# Nanobody swaps against a streptococcal PRD domain

The target is a PRD domain-containing protein from a Streptococcus species.

Target sequence: MSRFHSPTIVNGETESSEVEETVKMTKIIQDITSIVRLYFSKEFDTESVYYYRFITHLKFFAQRIVSNTPFEGNEDDSLLDIIIKKYNKAYQCTEKIAEMIQKSYNFTLSDEEKMYLIIHVPRIMNASTK

Starting nanobody, numbered sequentially: QVKLEESGGGLVQAGGSLRLSCAASGRTDDIAIVGWFRQTPGKERELVAAIFILLGGTHYADSVKGRFTISRDNAKSTVYLQMNSLKPEDTAVYYCAARTYSSPGYYWGPGTQVTVSS

Backbone model:
């Protein structure tokens, strides 16, 4: 009879799965925020309500990426082209984020998700002075 | 949540002027963009003008450039559309709409009728 010394410990995999999901979400948020910081050469004001709101949205967004649950658009955006022209630097930053997300996570940002980033990024970077 | 209410519509002679107001209430500090739209029966709603709260600046449809002006009164959380040199083809229901930072989509006012007689 062959000897096995260590039967595999049968643990609750649910807790390990929750930790893995949290690690993935944290990485997604870090990757997005790193692109924004580098693109604008600025730090976030982590005490700003605008930073808090942005990070909160990124948590919901990261959850959709981890679960591969695409955003269900609920309205066309007749202003999208105009917003891209007005917020062009934020648009270019958002396109870099979209490229990273597609490459690293095989997930396609919707126009609504891009719109959110385009309008939020200028507010956060204007409020960030440190 | 944001609520919008338009006012200032009515009947005006061609060549005349009207000033529309869009009064915002609720979480007005959450408003990022305000637009004026118009719609005639049987046609799709079209953008007329927009104002960008944070970055400033405005946008106008080609059909109204030089005749219409969008502006904002910071103290009253109100956005205006000054309509000059009005034409019969400007006749429509005018709506204001706001895009906020915290919610997808737009908040819409109930609309105000503008009628330009020849």
């Amino acid at each position: 009879m062959s000897r096995f010394h260590s039967p595999t410990i049968v643990n609750g995999e649910t807790e390990s799965s929750e930790v893995e999901e949290t690690v993935k979400m944290t990485k997604i948020i870090q990757d997005i925020t790193s692109i924004v910081r580098l693109y604008f050469s600025k730090e976030f004001d982590t005490e700003s309500v605008y930073y808090y709101r942005f990070i909160t949205h990124l948590k919901f967004f990261a959850q959709r990426i981890v679960s591969n649950t695409p955003f269900e658009g609920n309205e066309d955006d007749s202003l999208l082209d105009i917003i891209i022209k007005k917020y062009n630097k934020a648009y270019q930053c958002t396109e870099k984020i979209a490229e990273m997300i597609q490459k690293s996570y095989n997930f396609t940002l919707s126009d609504e998700e891009k719109m959110y980033l385009i309008i939020h990024v200028p507010r956060i970077m204007n409020a960030s002075t440190k | 949540q944001v609520k919008l209410e338009e006012s200032g519509g009515g009947l005006v002679q061609a060549g005349g002027s009207l000033r529309l107001s869009c009064a915002a209430s609720g979480r007005t500090d959450d408003i990022a963009i305000v637009g004026w739209f118009r719609q005639t029966p049987g046609k799709e709603r079209e953008l007329v003008a927009a104002i960008f709260i944070l970055l400033g600046g405005t946008h106008y449809a080609d059909s109204v450039k030089g005749r219409f002006t969008i502006s904002r009164d910071n103290a009253k959380s109100t956005v205006y559309l000054q309509m000059n040199s009005l034409k019969p083809e400007d006749t429509a229901v005018y709506y204001c709409a706001a895009r906020t930072y915290s919610s997808p989509g737009y908040y819409w006012g109930p609309g105000t009728q503008v009628t330009v007689s020849s």

Every structure and binding outcome here is computed, not measured.

## Asp30 to Ser, Ala50 to Ser, Leu55 to Val

Q: Binder Asp30 has no steady contact, Ala50 grazes target Leu79, and Leu55 rests on target Tyr87. Would these swaps improve the binder?

A: Probably not; it looks far worse than its parent, the starting design. The serines add little, and Val55 trades target Tyr87 for Lys86, perhaps because valine lacks the reach.

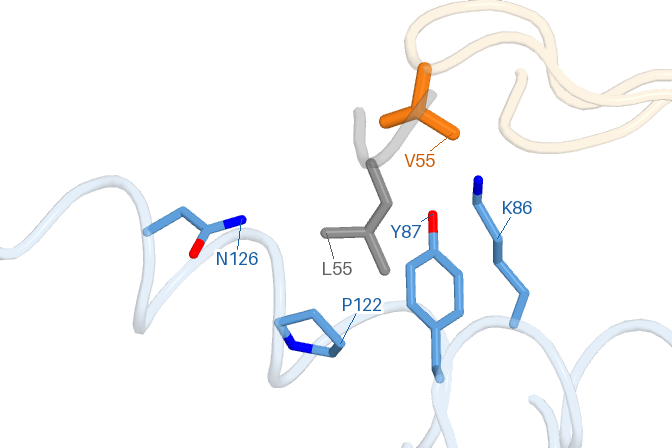
Leu55 to Val near target Lys86 and Tyr87, with the old side chain gray, the new orange and the target blue. Throughout, dashed lines are the polar contacts of just the one model drawn; a bond that most other predictions lack is treated as absent in the text.

## Gly57 to Tyr, His59 to Ile, Tyr101 to Asp

Q: In CDR2, Gly57 grazes target Lys86 and His59 meets target Ile82; CDR3's Tyr101 lies against target Ile119, His120 and Arg123. Is this variant worse than the parent?

A: Yes, it is predicted far worse, with no reliable placement. Losing the tyrosine ring is one suspect.

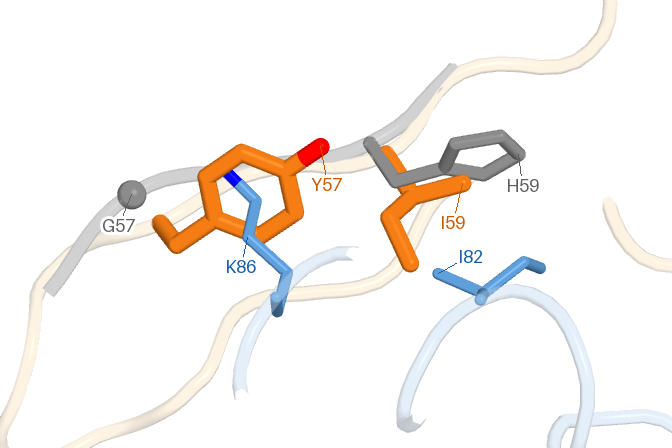
Gly57 to Tyr and His59 to Ile, overlaid on the parent's pose, near target Ile82 and Lys86.

## Arg99 to Ala

Q: CDR3's Arg99 forms salt bridges with target Asp77 and Glu112 and touches Met115. Is alanine a gain, loss or wash?

A: A predicted wash, so the parent stays. Alanine still touches target Met115, and new contacts elsewhere may offset the lost bridges.

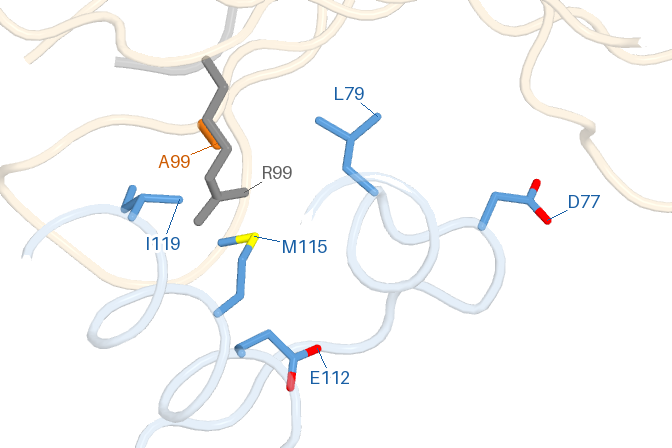
Arg99 to Ala near target Asp77, Glu112 and Met115.

## Phe52 to Arg, Leu54 to Asp, Tyr101 to Asn

Q: CDR2's Phe52 nestles against target Ile82, Ile83, Lys86 and Tyr87; binder Leu54 and Tyr101 share target Arg123. Are these swaps likely to make the binder stickier?

A: No, likely far less sticky. No convincing pose emerges, plausibly because polar groups replace so much hydrophobic surface.

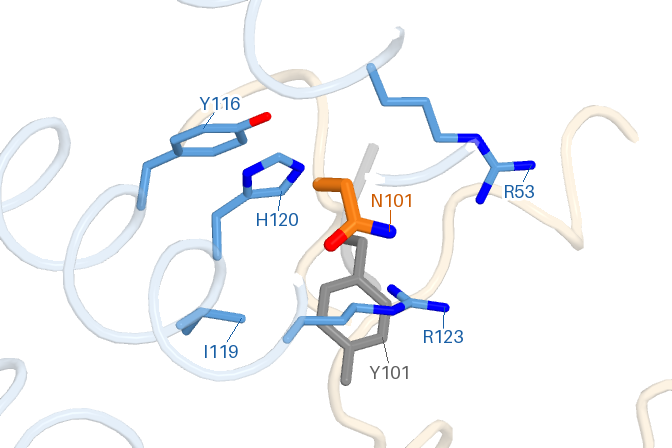
Tyr101 to Asn near target Ile119, His120 and Arg123.

## Ile33 to Pro, Phe52 to Val, Tyr101 to Asn

Q: CDR1's Ile33 joins Phe52 on target Ile83, while Tyr101 meets target His120. Before we order these swaps, do they hurt?

A: Yes, predicted binding suffers badly. The binder shifts, with Pro33 on target Leu79, Ile83 and Met115, Val52 on target Tyr87 and Ile119, and Asn101 on target Tyr116. The lost rings may have anchored the pose.

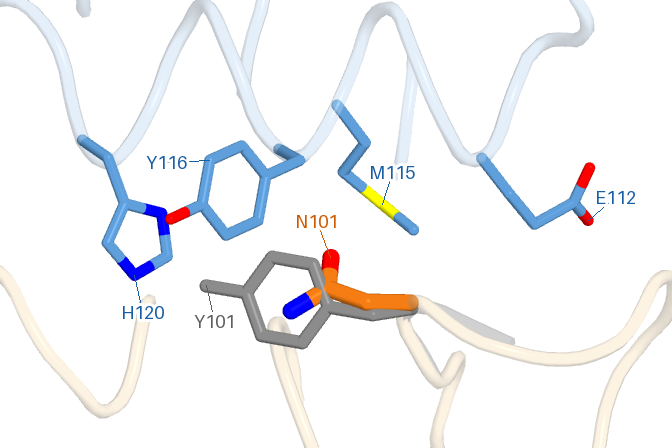
Tyr101 to Asn near target Tyr116 and His120, with the parent overlaid on the new pose.

## Ile33 to Val

Q: Binder Ile33 leans on target Ile83. Would valine be better?

A: Probably, yes, and this becomes the parent. Val33 meets target Leu79, while binder Gly56 and Tyr106 gain hydrogen bonds. Trimming one carbon may let the loops settle closer.

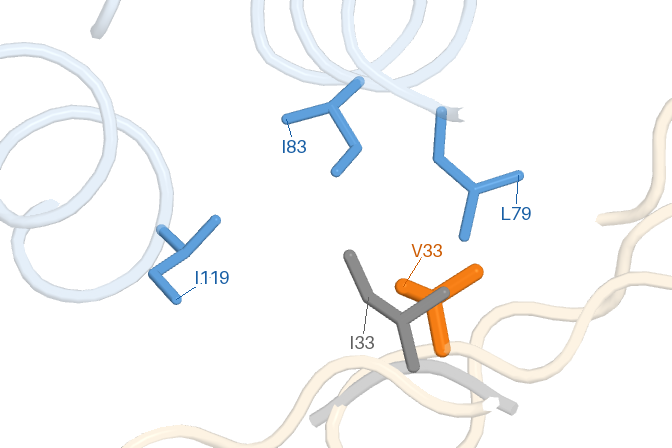
Ile33 to Val near target Leu79 and Ile83.

## Val33 to Ile, Phe52 to Leu, Arg99 to Phe

Q: Binder Val33 touches target Leu79, Phe52 covers target Ile82 and Ile83, and Arg99 pairs with target Glu112. Is this variant worse than the parent?

A: Yes, far worse in the prediction, with no dependable pose. Restoring isoleucine and losing Phe52's ring may both contribute.

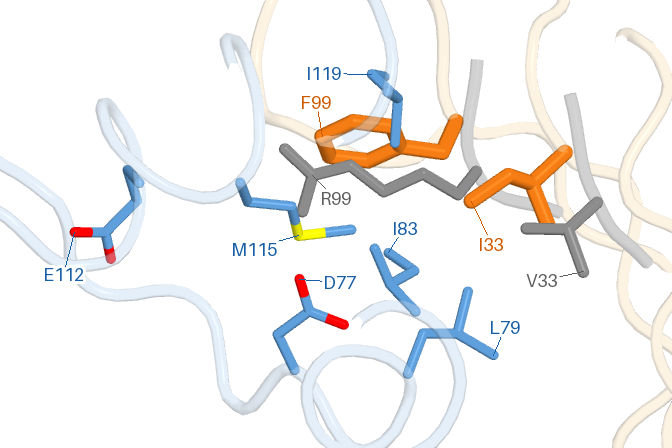
Arg99 to Phe and Val33 to Ile near target Leu79, Ile83 and Glu112.

## Ser103 to Lys

Q: CDR3's Ser103 has no lasting target contact. Is lysine a gain, loss or wash?

A: A large predicted loss. Lys103 only brushes target Tyr116, and the contacts do not explain the drop.

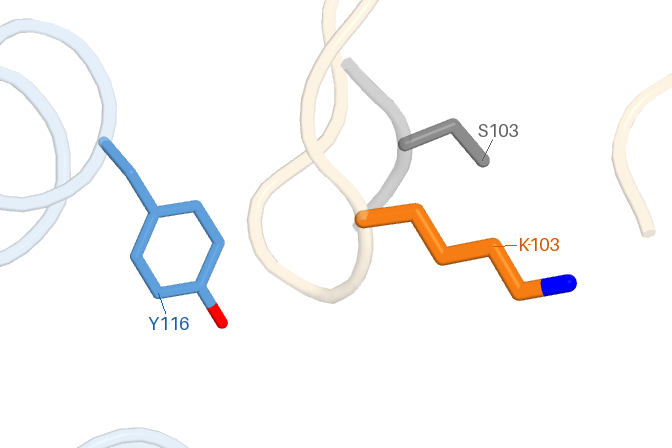
Ser103 to Lys near target Tyr116.

## Phe52 to Arg, Leu54 to Gln, Tyr101 to Asp

Q: Binder Phe52 covers target Ile82 and Ile83; Leu54 and Tyr101 meet target Arg123. Is this variant likely to be stickier?

A: No, likely much less sticky, and its placement is uncertain. Charges probably substitute poorly for rings against hydrophobic surfaces.

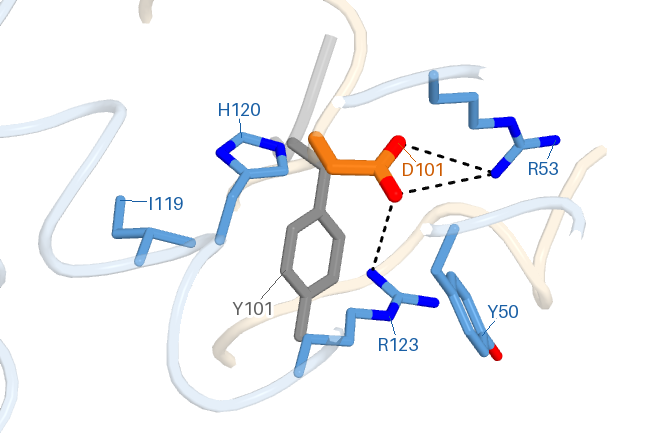
Tyr101 to Asp near target Ile119, His120 and Arg123.

## Phe52 to Trp, His59 to Leu, Pro104 to Lys

Q: Binder Phe52 and His59 share target Ile82, and CDR3's Pro104 touches target Phe71. Do these swaps hurt?

A: Yes, modelled binding suffers greatly, with no trustworthy pose. Tryptophan may be too bulky, though its effect is not isolated.

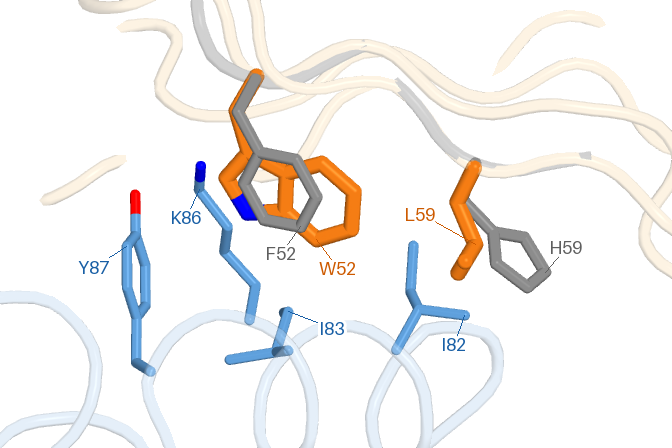
Phe52 to Trp and His59 to Leu, overlaid on the parent's pose, near target Ile82 and Tyr87.

## Val33 to Tyr, Thr100 to Ile, Gly105 to Lys

Q: Binder Val33 rests on target Leu79; CDR3's Thr100 and Gly105 skim target Ile119 and Glu112, respectively. Would these swaps help?

A: Probably not; it looks far worse. Tyr33 reaches target Leu79 and Ile83, but the other two find no steady partner. Binder Phe52 loses target Ile82, suggesting that added bulk disturbs the fit.

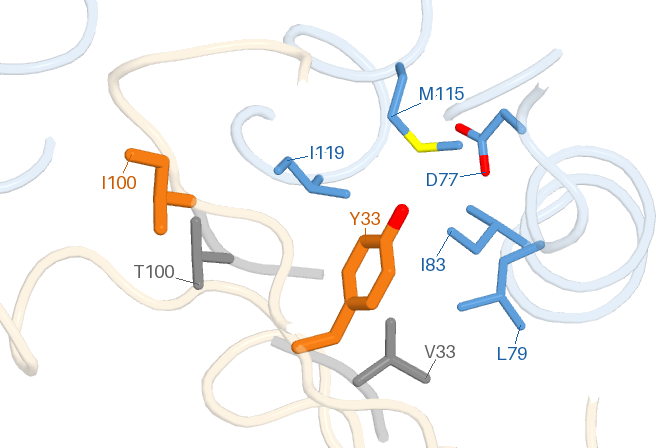
Val33 to Tyr and Thr100 to Ile near target Leu79, Ile83 and Ile119.

## Pro104 to Ile

Q: Binder Pro104 sits against target Phe71. Is isoleucine worse?

A: Yes, it is predicted far worse, with no reliable pose. In this parent, proline's rigidity may support the loop.

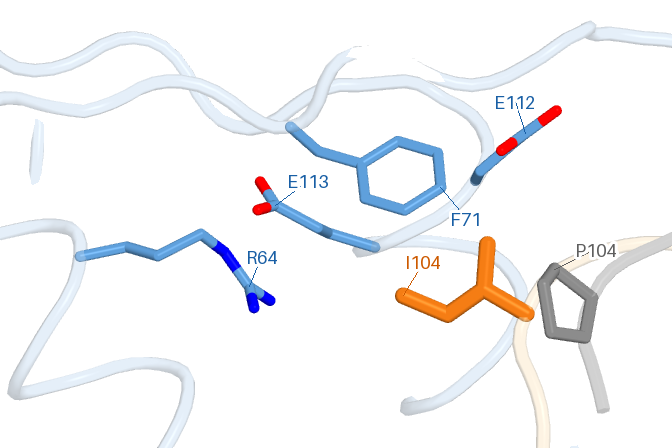
Pro104 to Ile near target Phe71 and Glu112.

## Gly56 to Asp

Q: CDR2's Gly56 makes a backbone hydrogen bond to target Lys86. Is aspartate a gain, loss or wash?

A: A large computed loss. Asp56 drops that bond and merely grazes target Lys130. The loop may need glycine's backbone freedom.

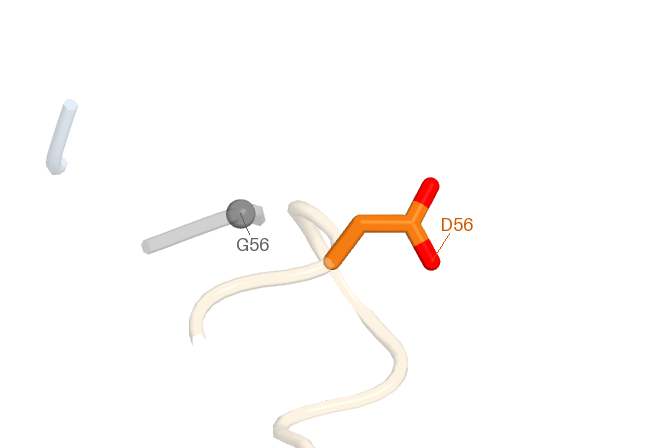
Gly56 to Asp, with no target residue near enough to draw.

## Leu54 to Asp, Leu55 to Phe, Ser102 to Asp

Q: Binder Leu54 meets target Arg123, Leu55 touches target Tyr87, Pro122 and Asn126, and CDR3's Ser102 has no steady partner. Is this variant likely to be stickier?

A: Yes, likely stickier, and it becomes the parent. Asp54 only skims target Arg123, but Phe55 adds target Arg123, Ala127 and Ser128. Asp102 forms a salt bridge with target Arg53 and a hydrogen bond with His120. Broader packing and charge pairing may both help.

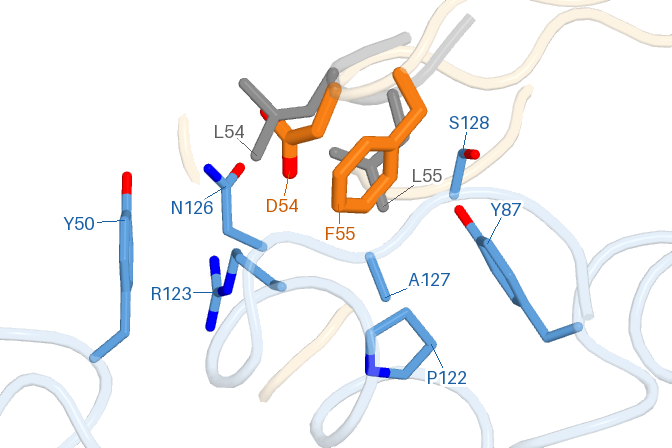
Leu55 to Phe and Leu54 to Asp near target Tyr87, Pro122 and Arg123.

## Asp102 to Tyr

Q: Binder Asp102 holds target Arg53 and His120. Before we order tyrosine, does it hurt?

A: Yes, predicted binding falls sharply. Tyr102 hydrogen-bonds to target Arg53, but the salt bridge and the bond to target His120 vanish, suggesting that a compact acid fits better.

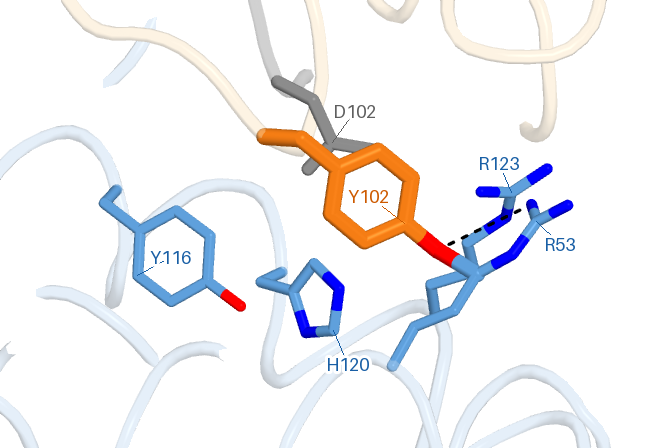
Asp102 to Tyr near target Arg53 and His120.

## Gly35 to Arg, Ala50 to Asp, Thr100 to Glu

Q: CDR1's Gly35 and CDR2's Ala50 brush target Leu79, and Thr100 brushes target Ile119. Would these charges improve the binder?

A: Probably not; it looks far worse. Arg35 pairs with target Asp77, but the pose shifts and Val33 loses target Leu79 and Ile83. New salt bridges apparently cannot repay the disrupted packing.

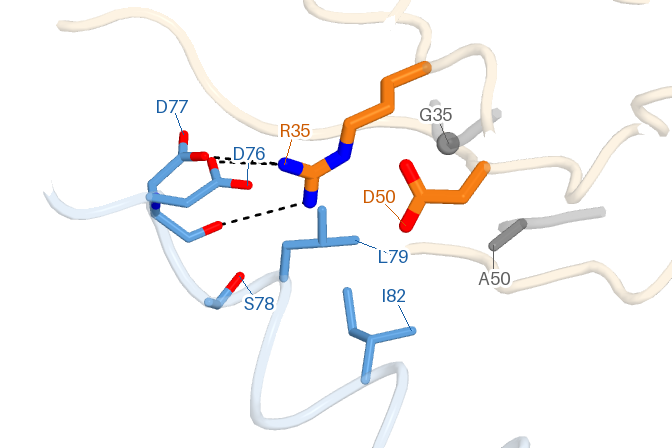
Gly35 to Arg and Ala50 to Asp near target Asp77, Leu79 and Ile82.

## Arg99 to Ala, Ser103 to Lys, Pro104 to Ile

Q: Binder Arg99 contacts target Ile83, Glu112 and Met115, binder Ser103 has no steady partner, and Pro104 now grazes target Glu112. Is this variant worse than the parent?

A: No, it is predicted better, and all three swaps stay. Ala99 and Lys103 make only glancing contact, while Ile104 tucks against target Phe61, Phe71, Glu112, Glu113 and Tyr116. Singly, in earlier parents, these swaps look neutral or very harmful. Perhaps removing arginine lets CDR3 seat the isoleucine, though the changed parent may also matter.

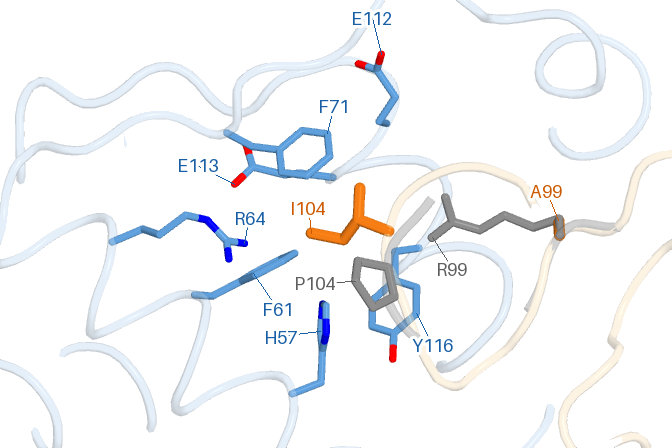
Pro104 to Ile and Arg99 to Ala near target Phe61, Phe71 and Tyr116, with the parent overlaid on the new pose.

## What the target wants

That variant is the best overall, predicted to bind far better than the start.

Final sequence: QVKLEESGGGLVQAGGSLRLSCAASGRTDDIAVVGWFRQTPGKERELVAAIFIDFGGTHYADSVKGRFTISRDNAKSTVYLQMNSLKPEDTAVYYCAAATYDKIGYYWGPGTQVTVSS

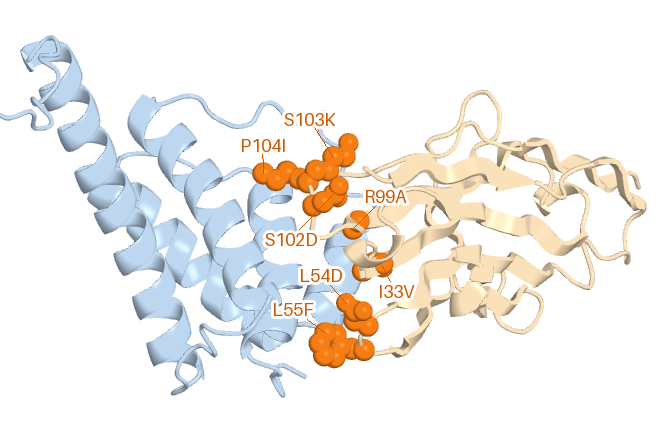
The final complex, with the target pale blue, the binder pale orange and changed side chains as orange spheres.

The predictions favor hydrophobic cover for the target helix bearing Leu79, Ile82 and Ile83, supplied by binder Val33, Phe52 and Tyr106 with framework Phe37 and Leu47. Around target Arg123 they favor the binder's aromatic Phe55 and Tyr101, with Gly56 preserving its backbone bond to target Lys86.

In CDR3 they prefer aspartate to tyrosine at 102, although its salt bridge is absent from the final model. Isoleucine at 104 is favored only alongside its companion swaps.

They disfavor polar replacements for binder Phe52 and Tyr101, and added bulk or charge beside target Leu79, though both warnings come from combined swaps.